# Shaping a nanobody against a bacterial DUF2325 domain-containing protein

Target sequence: MSVVIVGGNDRMAGRYKDICSSYKCKSKVFTQMPADFENKIGKPDLVIVFTGTCSHKMLGGVKKHTEKSGTPVRHLHSSSASALKNLLSEYRS

Starting nanobody (VHH): QVKLQESGGGLVQPGGSLRLSCASSVPVSKLLQMGWYRQAPGKQRELVAGITRFGRTFYADSVKGRFTISRDDAKNTVFLQMNSLTTEDTAVYYCNALILGSSSISQYWGQGTQVTVSS

Predicted complex (target, then binder):
């Protein structure tokens, strides 16, 4: 299962990847908006947005891309490790 | 193969209510998630509401407080209760289901049901 994470703290990017890997998920983590962001999202199985730490530009890019592609999106206000684990447990048991 | 059949769409006045149903050909307890999307003319298909296999619900901001998603595992059916409807809610509503394959998620879609909110 492939996951794209948008938002969160820069210092947590490695931790987010480790958490996804522990749930047998491949991941890309975007804590800041890169060039060509919408194309870099690609076609993951799931997009997770940390709304409390995500810029309006990033939120808009995710919305535009995922509405066009039909990719499932989940929003989390908290960007903590436990919030991510709780969400991933709903898709990986 | 998951087959989804929507029902309950129709014409309603602003401020009115409708309840949509989506019947699944497989037990809803075996699906990772079911949900509702909508597509208005000239717009992209957008998420409205979802419910996970553990019963957790989530909503688009535009419908929070007005719409309620629920499921009935015995009937293999998911419902969308839509209250306080406005003309901005006019769209084709699609049922969606997610199932986990060996390495990825598969999505399944219904044929859609028209909801028209008109004064």
């Amino acid at each position: 299962m492939s996951v794209v994470i948008v938002g969160g703290n820069d210092r947590m990017a490695g931790r987010y990847k480790d958490i996804c890997s522990s749930y047998k998920c491949k991941s890309k983590v975007f804590t800041q908006m890169p060039a060509d962001f919408e194309n870099k999202i690609g076609k993951p199985d799931l997009v997770i947005v940390f709304t409390g730490t995500c810029s309006h530009k990033m939120l808009g890019g995710v919305k535009k891309h995922t509405e066009k592609s039909g990719t499932p999106v989940r929003h989390l206000h908290s960007s903590s490790a436990s919030a991510l684990k709780n969400l991933l447990s709903e898709y990986r048991s | 193969q998951v087959k989804l059949q929507e029902s309950g769409g129709g014409l309603v006045q602003p401020g009115g209510s409708l309840r949509l149903s989506c019947a699944s050909s497989v037990p809803v307890s075996k699906l990772l998630q079911m949900g509702w999307y909508r597509q208005a003319p000239g717009k992209q298909r957008e998420l409205v509401a979802g419910i996970t296999r553990f019963g957790r619900t989530f909503y688009a901001d535009s419908v929070k407080g007005r719409f309620t998603i629920s499921r009935d595992d015995a009937k293999n059916t998911v419902f969308l209760q839509m209250n306080s409807l406005t003309t901005e809610d006019t769209a084709v509503y699609y049922c969606n289901a997610l199932i986990l394959g060996s390495s990825s998620i598969s999505q399944y879609w219904g044929q859609g049901t028209q909801v028209t909110v008109s004064s």

The site includes the target's C-terminal stretch around E90, Y91 and R92, its N-terminal M1, and nearby D45, G70, P72 and R74. The nanobody meets it mainly through its three binding loops, CDR1, CDR2 and CDR3. Numbering runs sequentially along each chain, not by an antibody scheme.

All structures and changes in binding described here are computed, and none has been checked by experiment. Each variant is built on the template, the best design so far, and compared with it.

## 1. What do Q33->D, F58->G and L100->A do?

The modelled interface deteriorates sharply. In the template, these binder residues respectively hydrogen-bond to target Y91, rest against R74 and lean on R92. Shortening all three probably removes support, but the variant cannot be placed reliably, so its contacts are unknown.

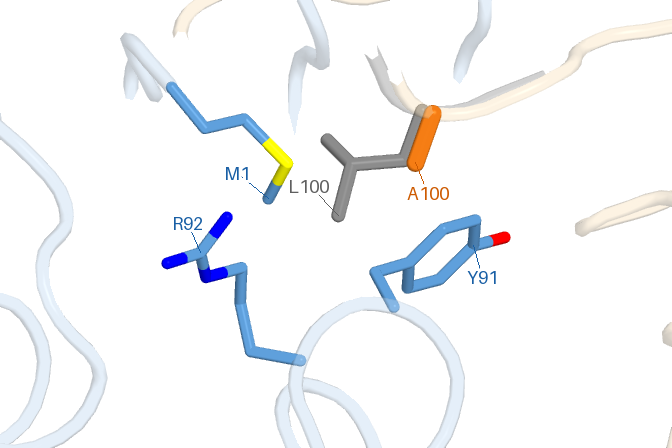
Binder L100->A is overlaid on the template's pose near target M1, Y91 and R92, with the old side chain gray, the new one orange and target residues blue. Dashes in these pictures mark polar contacts in a single prediction; some don't hold up in repeat predictions, and the text doesn't count them.

## 2. How do F54->N, L100->D and S103->I fare?

The calculation strongly disfavors them and finds no dependable binding arrangement. Polar groups replace the binder's hydrophobic contacts with target E90 and R92, while a branched side chain arrives where its backbone pairs with target M1. Any of these could be responsible.

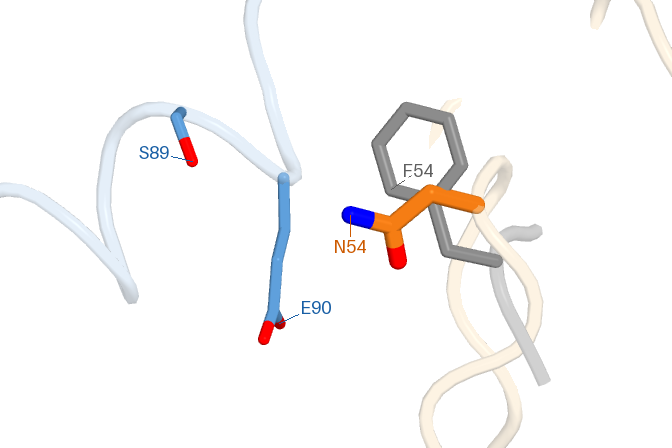
Binder F54->N is shown beside target S89 and E90.

## 3. What follows from L32->V, L100->Y and S104->K?

Predicted affinity falls. Binder V32 still touches target Y91, and K104, despite its charge, only grazes target D45. Binder Y100 lies against target S93 instead of R92, a shift that may contribute to the loss.

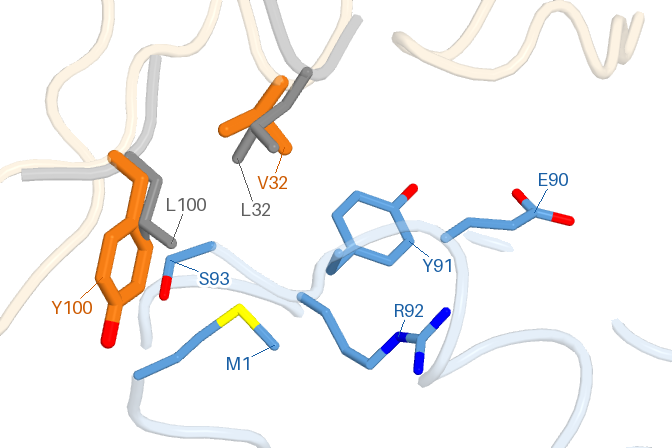
Binder L100->Y and L32->V appear with target M1 and E90 through S93.

## 4. What happens with L32->M, L98->K and I105->H?

Predicted affinity drops steeply, and the complex is left uncertain. The template's L98 lies on target P72, and its I105 on target M1 and D45. Charged or polar replacements plausibly suit the proline and methionine poorly.

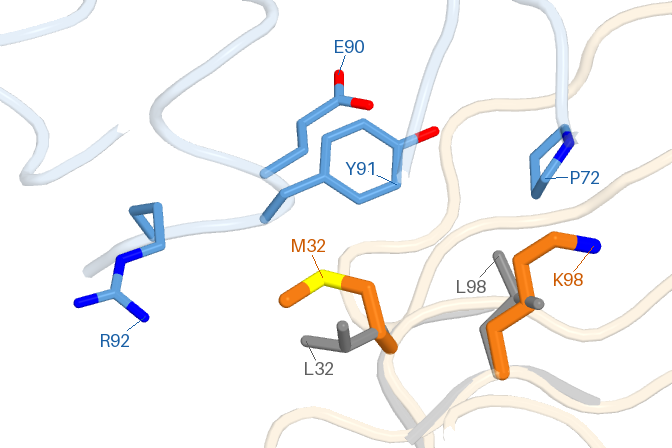
Binder L32->M and L98->K are superimposed on the template's pose near target P72 and Y91.

## 5. What about T52->L, L98->I and L100->V?

This variant is heavily disfavored by the calculation, with no trustworthy placement. The original binder residues contact target E90, P72 and R92, respectively. All the replacements are hydrophobic, which suggests that size and branching matter too.

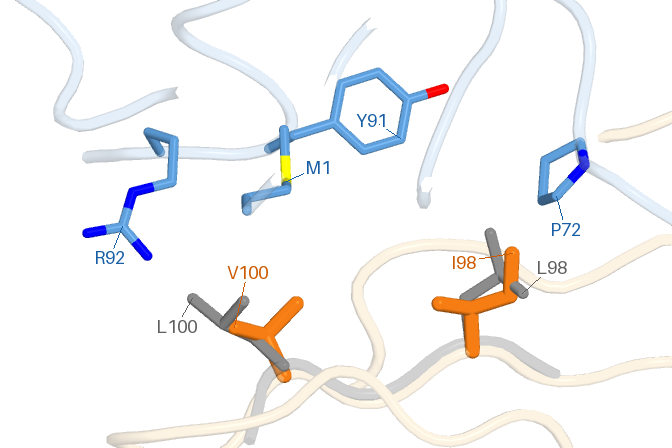
Binder L100->V and L98->I are laid onto the template's pose near target P72 and R92.

## 6. Do L32->N, R53->K and R56->T change anything?

Predicted affinity holds about level, and the template stays. Binder T56 hydrogen-bonds to target E90, perhaps offsetting the lost arginine salt bridge. Binder N32 only brushes target Y91, K53 has no lasting contact, and L100 gains contact with target M1.

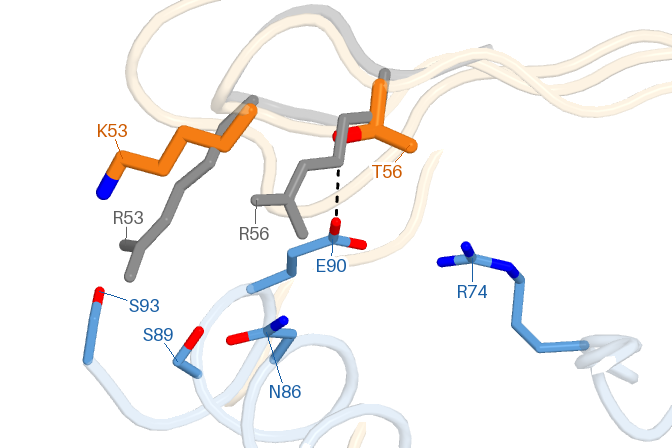
Binder R56->T and R53->K are drawn with target S89, E90 and S93.

## 7. Where do T52->N, S103->Y and S104->P lead?

The modelled interface deteriorates greatly, leaving no reliable pose. In the template, binder T52 touches target E90 and S103 pairs with the backbone of target M1. A bulky tyrosine followed by a rigid proline might distort that pairing, though N52 could also contribute.

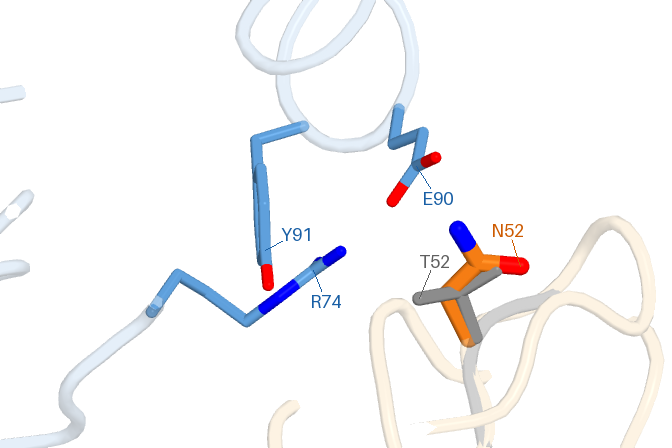
Binder T52->N is overlaid on the template's pose beside target R74, E90 and Y91.

## 8. How does the design respond to L32->M, F58->V and I105->T?

Predicted affinity falls far, and the new contacts cannot be established. The binder gives up its aromatic ring against target R74 and some hydrophobic surface against target M1, either of which may be costly.

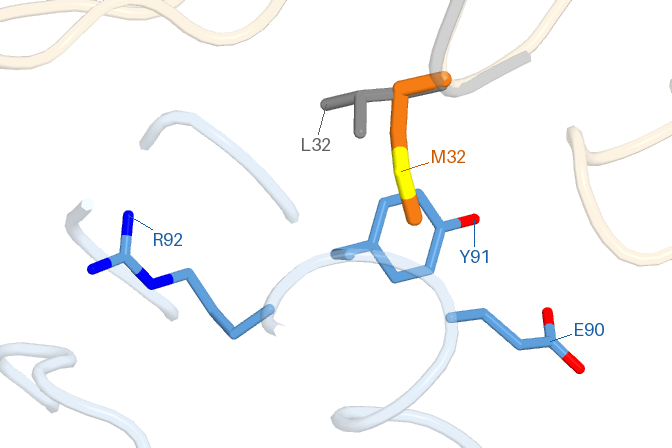
Binder L32->M is set on the template's pose near target E90, Y91 and R92.

## 9. What comes of T52->V, R56->Y and F58->N?

The calculation disfavors this set by a wide margin and settles on no clear complex. The replacements remove the binder's charge partner for target E90 and its ring against target R74. Their separate effects are unknown.

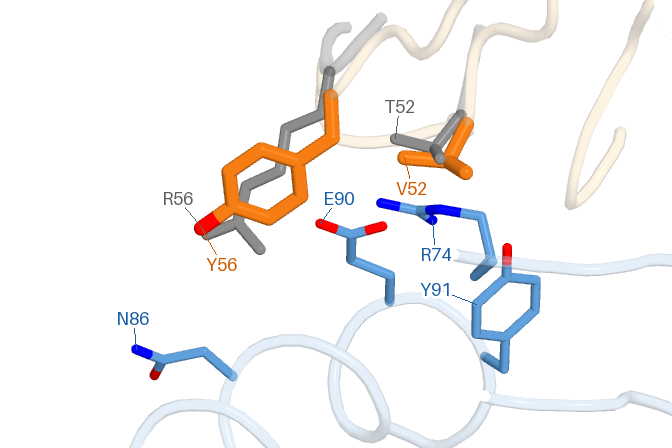
Binder R56->Y and T52->V are superimposed on the template's pose near target R74 and E90.

## 10. What does Q107->V do alone?

The modelled interface deteriorates severely, with no credible pose. Binder Q107, in CDR3, hydrogen-bonds to the backbone of target G70 and rests on P72. Valine lacks both the reach and the amide, so this glutamine appears to be an anchor.

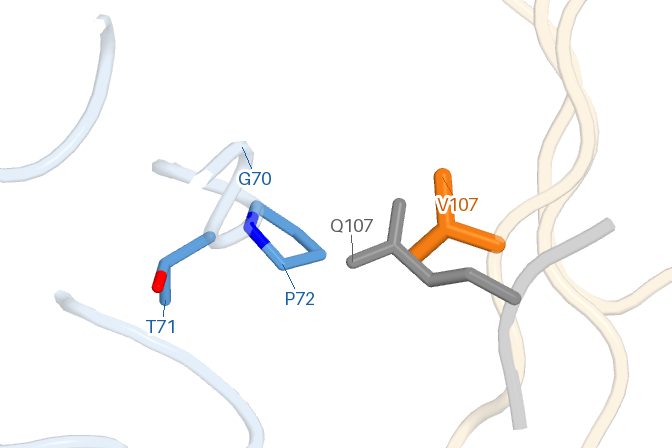
Binder Q107->V is shown with target G70, T71 and P72.

## 11. What does F54->L do alone?

Predicted affinity rises, and this variant becomes the template. Both side chains at this CDR2 position lie against target E90, so the contacts do not explain the gain. A smaller residue may simply fit more easily than the ring.

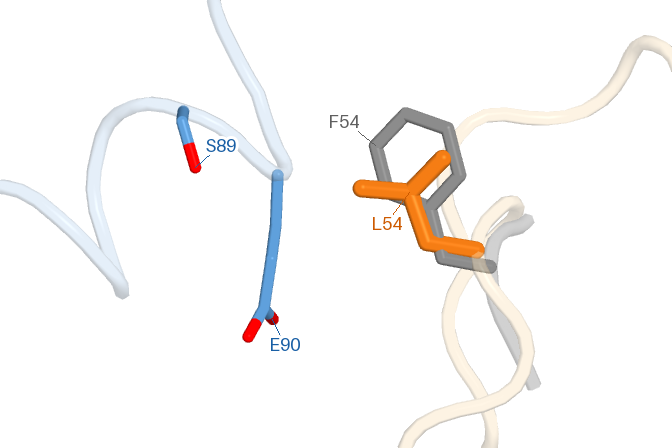
Binder F54->L appears beside target S89 and E90.

## 12. How do L32->N, S104->R and I105->L fare?

The modelled interface improves, and all three are carried forward. Binder N32 stays against target Y91 and adds hydrogen bonds to the backbone of E90 and Y91, which a leucine side chain cannot make. Binder R104 forms a salt bridge with target D45, which serine hardly reaches. Binder L105 keeps the contacts with target M1 and D45 and extends to Y91.

The credit cannot be divided. N32 makes little contact in variant 6, so its role seems to depend on its surroundings.

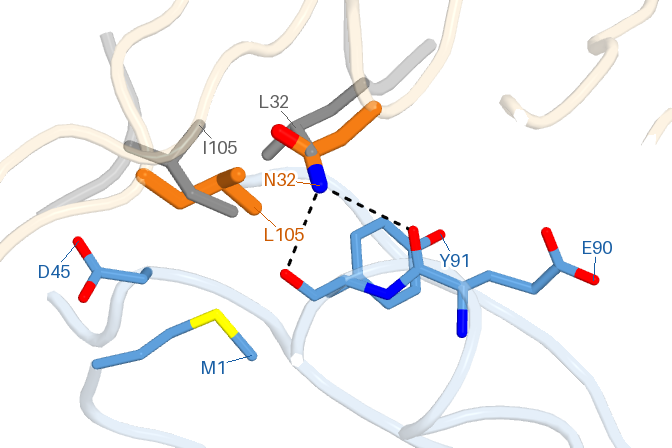
Binder I105->L and L32->N are drawn with target M1, D45, E90 and Y91.

## 13. What happens with R56->T, S102->R and S103->G?

The calculation favors the set, making it the new template. Binder R56, by now merely resting on target E90, gives way to a threonine that hydrogen-bonds to it. Binder G103 preserves the backbone pairing with target M1, and position 102 still has no stable partner.

Elsewhere, binder N32 and R53 gain hydrogen bonds to the backbone of target R92, while those from N32 to target Y91 and from T52 and L54 to target E90 disappear. The benefit may lie in this overall rearrangement.

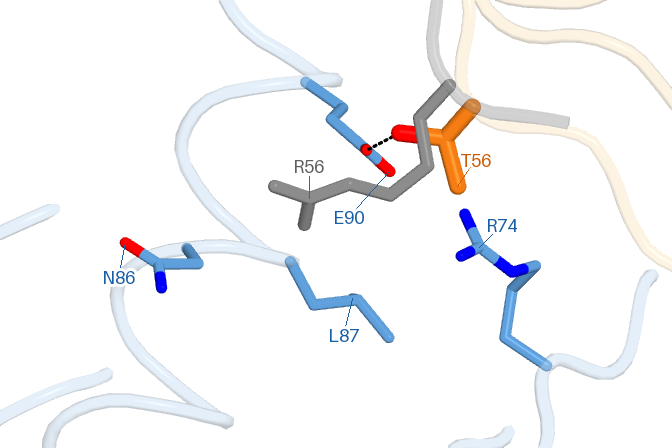
Binder R56->T is shown among target R74, N86, L87 and E90.

## 14. What follows from Q33->E, T56->R and G101->R?

Predicted affinity falls, so the template is kept. Binder E33 retains a hydrogen bond to target Y91 and forms a salt bridge with R74, but stops packing against Y91. Binder R56 forms a salt bridge with target E90 and reaches N86, while R101 finds no steady partner. The cost of stripping water from these charges may outweigh their pairing.

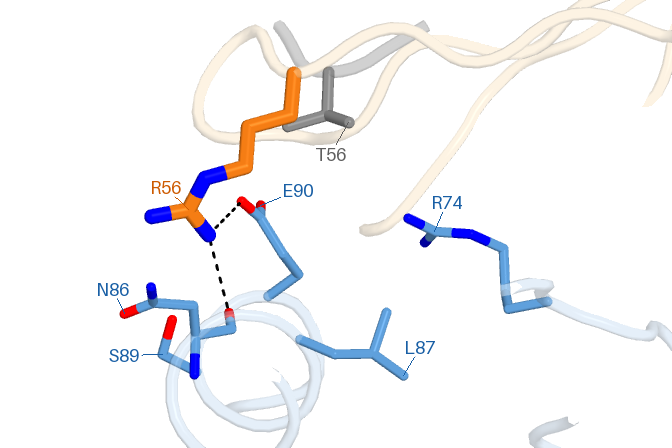
Binder T56->R appears with target R74, N86 and E90.

## 15. Does F58->Y make a difference?

It is disfavored by the calculation and is dropped. Either binder ring sits against target R74, so the contacts offer no explanation. The added hydroxyl may be poorly accommodated.

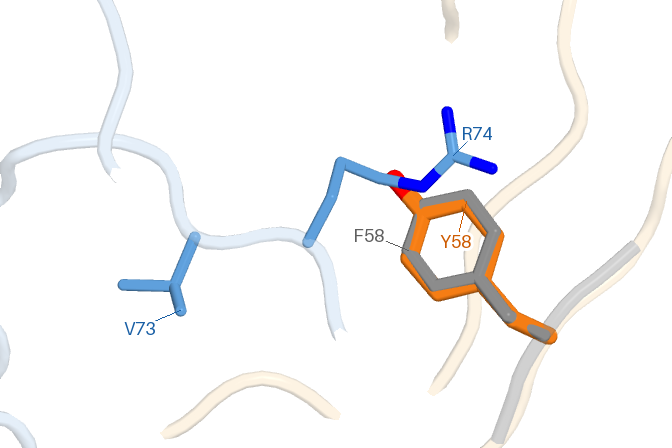
Binder F58->Y is drawn beside target V73 and R74.

## 16. What is the effect of R104->T?

Predicted affinity is essentially unchanged, and R104 stays. Binder T104 only skims target D45, so the lost salt bridge apparently adds little. That hints that the gain in variant 12 comes from its other replacements.

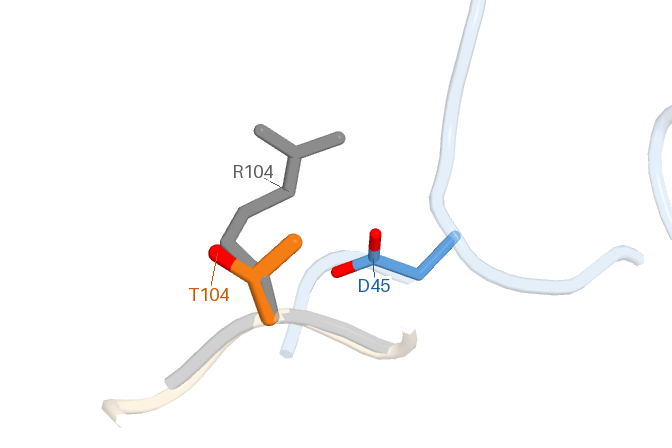
Binder R104->T is shown next to target D45.

## 17. What comes of L54->D?

The calculation has no clear preference, so L54 is retained. Leucine rests on target E90, whereas aspartate brings a like charge near it and forms a salt bridge with target R92. Attraction and repulsion may roughly cancel. Binder L100 also loses contact with target S93.

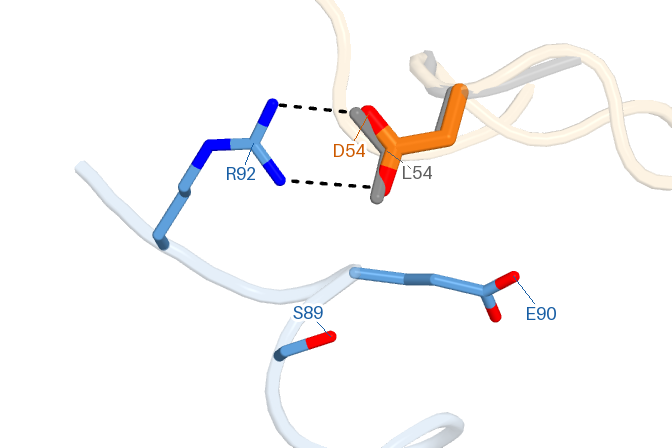
Binder L54->D appears with target S89, E90 and R92.

## The overall best design

Variant 13 is the best design, with a confidently modelled interface and a predicted affinity far above the start. It carries L32->N, F54->L, R56->T, S102->R, S103->G, S104->R and I105->L.

Final sequence: QVKLQESGGGLVQPGGSLRLSCASSVPVSKLNQMGWYRQAPGKQRELVAGITRLGTTFYADSVKGRFTISRDDAKNTVFLQMNSLTTEDTAVYYCNALILGRGRLSQYWGQGTQVTVSS

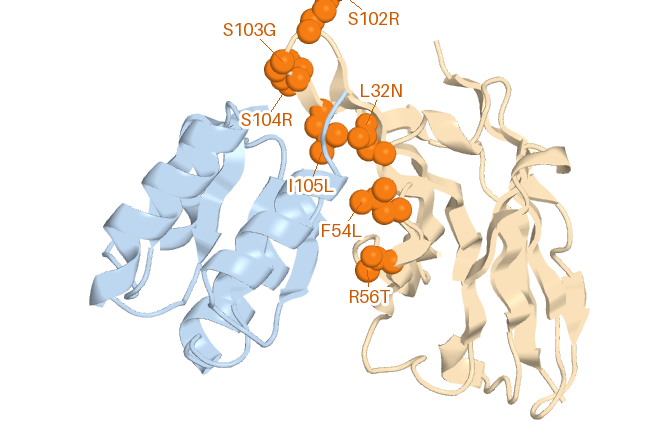
The whole complex shows the target in pale blue, the binder in pale orange and side chains that differ from the start as orange spheres.

## What this target wants from a binder

In CDR3, the predictions favor glutamine at 107, reaching the backbone of target G70. They also favor designs with leucines at 98, 100 and 105, covering target P72, R92, M1 and Y91, and a small residue at 103 pairing with M1, although this evidence comes from combined replacements. Binder position 104 does not appear to need a charge.

In CDR1 and CDR2, the favored design offers neutral hydrogen-bonding side chains, N32, Q33 and T56, to target E90 through R92. Single replacements favor phenylalanine over tyrosine at binder 58, against target R74, and leucine over phenylalanine at 54, where aspartate does about as well.

The predictions argue against losing the amide at binder 107, reshaping several packing residues at once, or adding salt bridges on the assumption that they must help.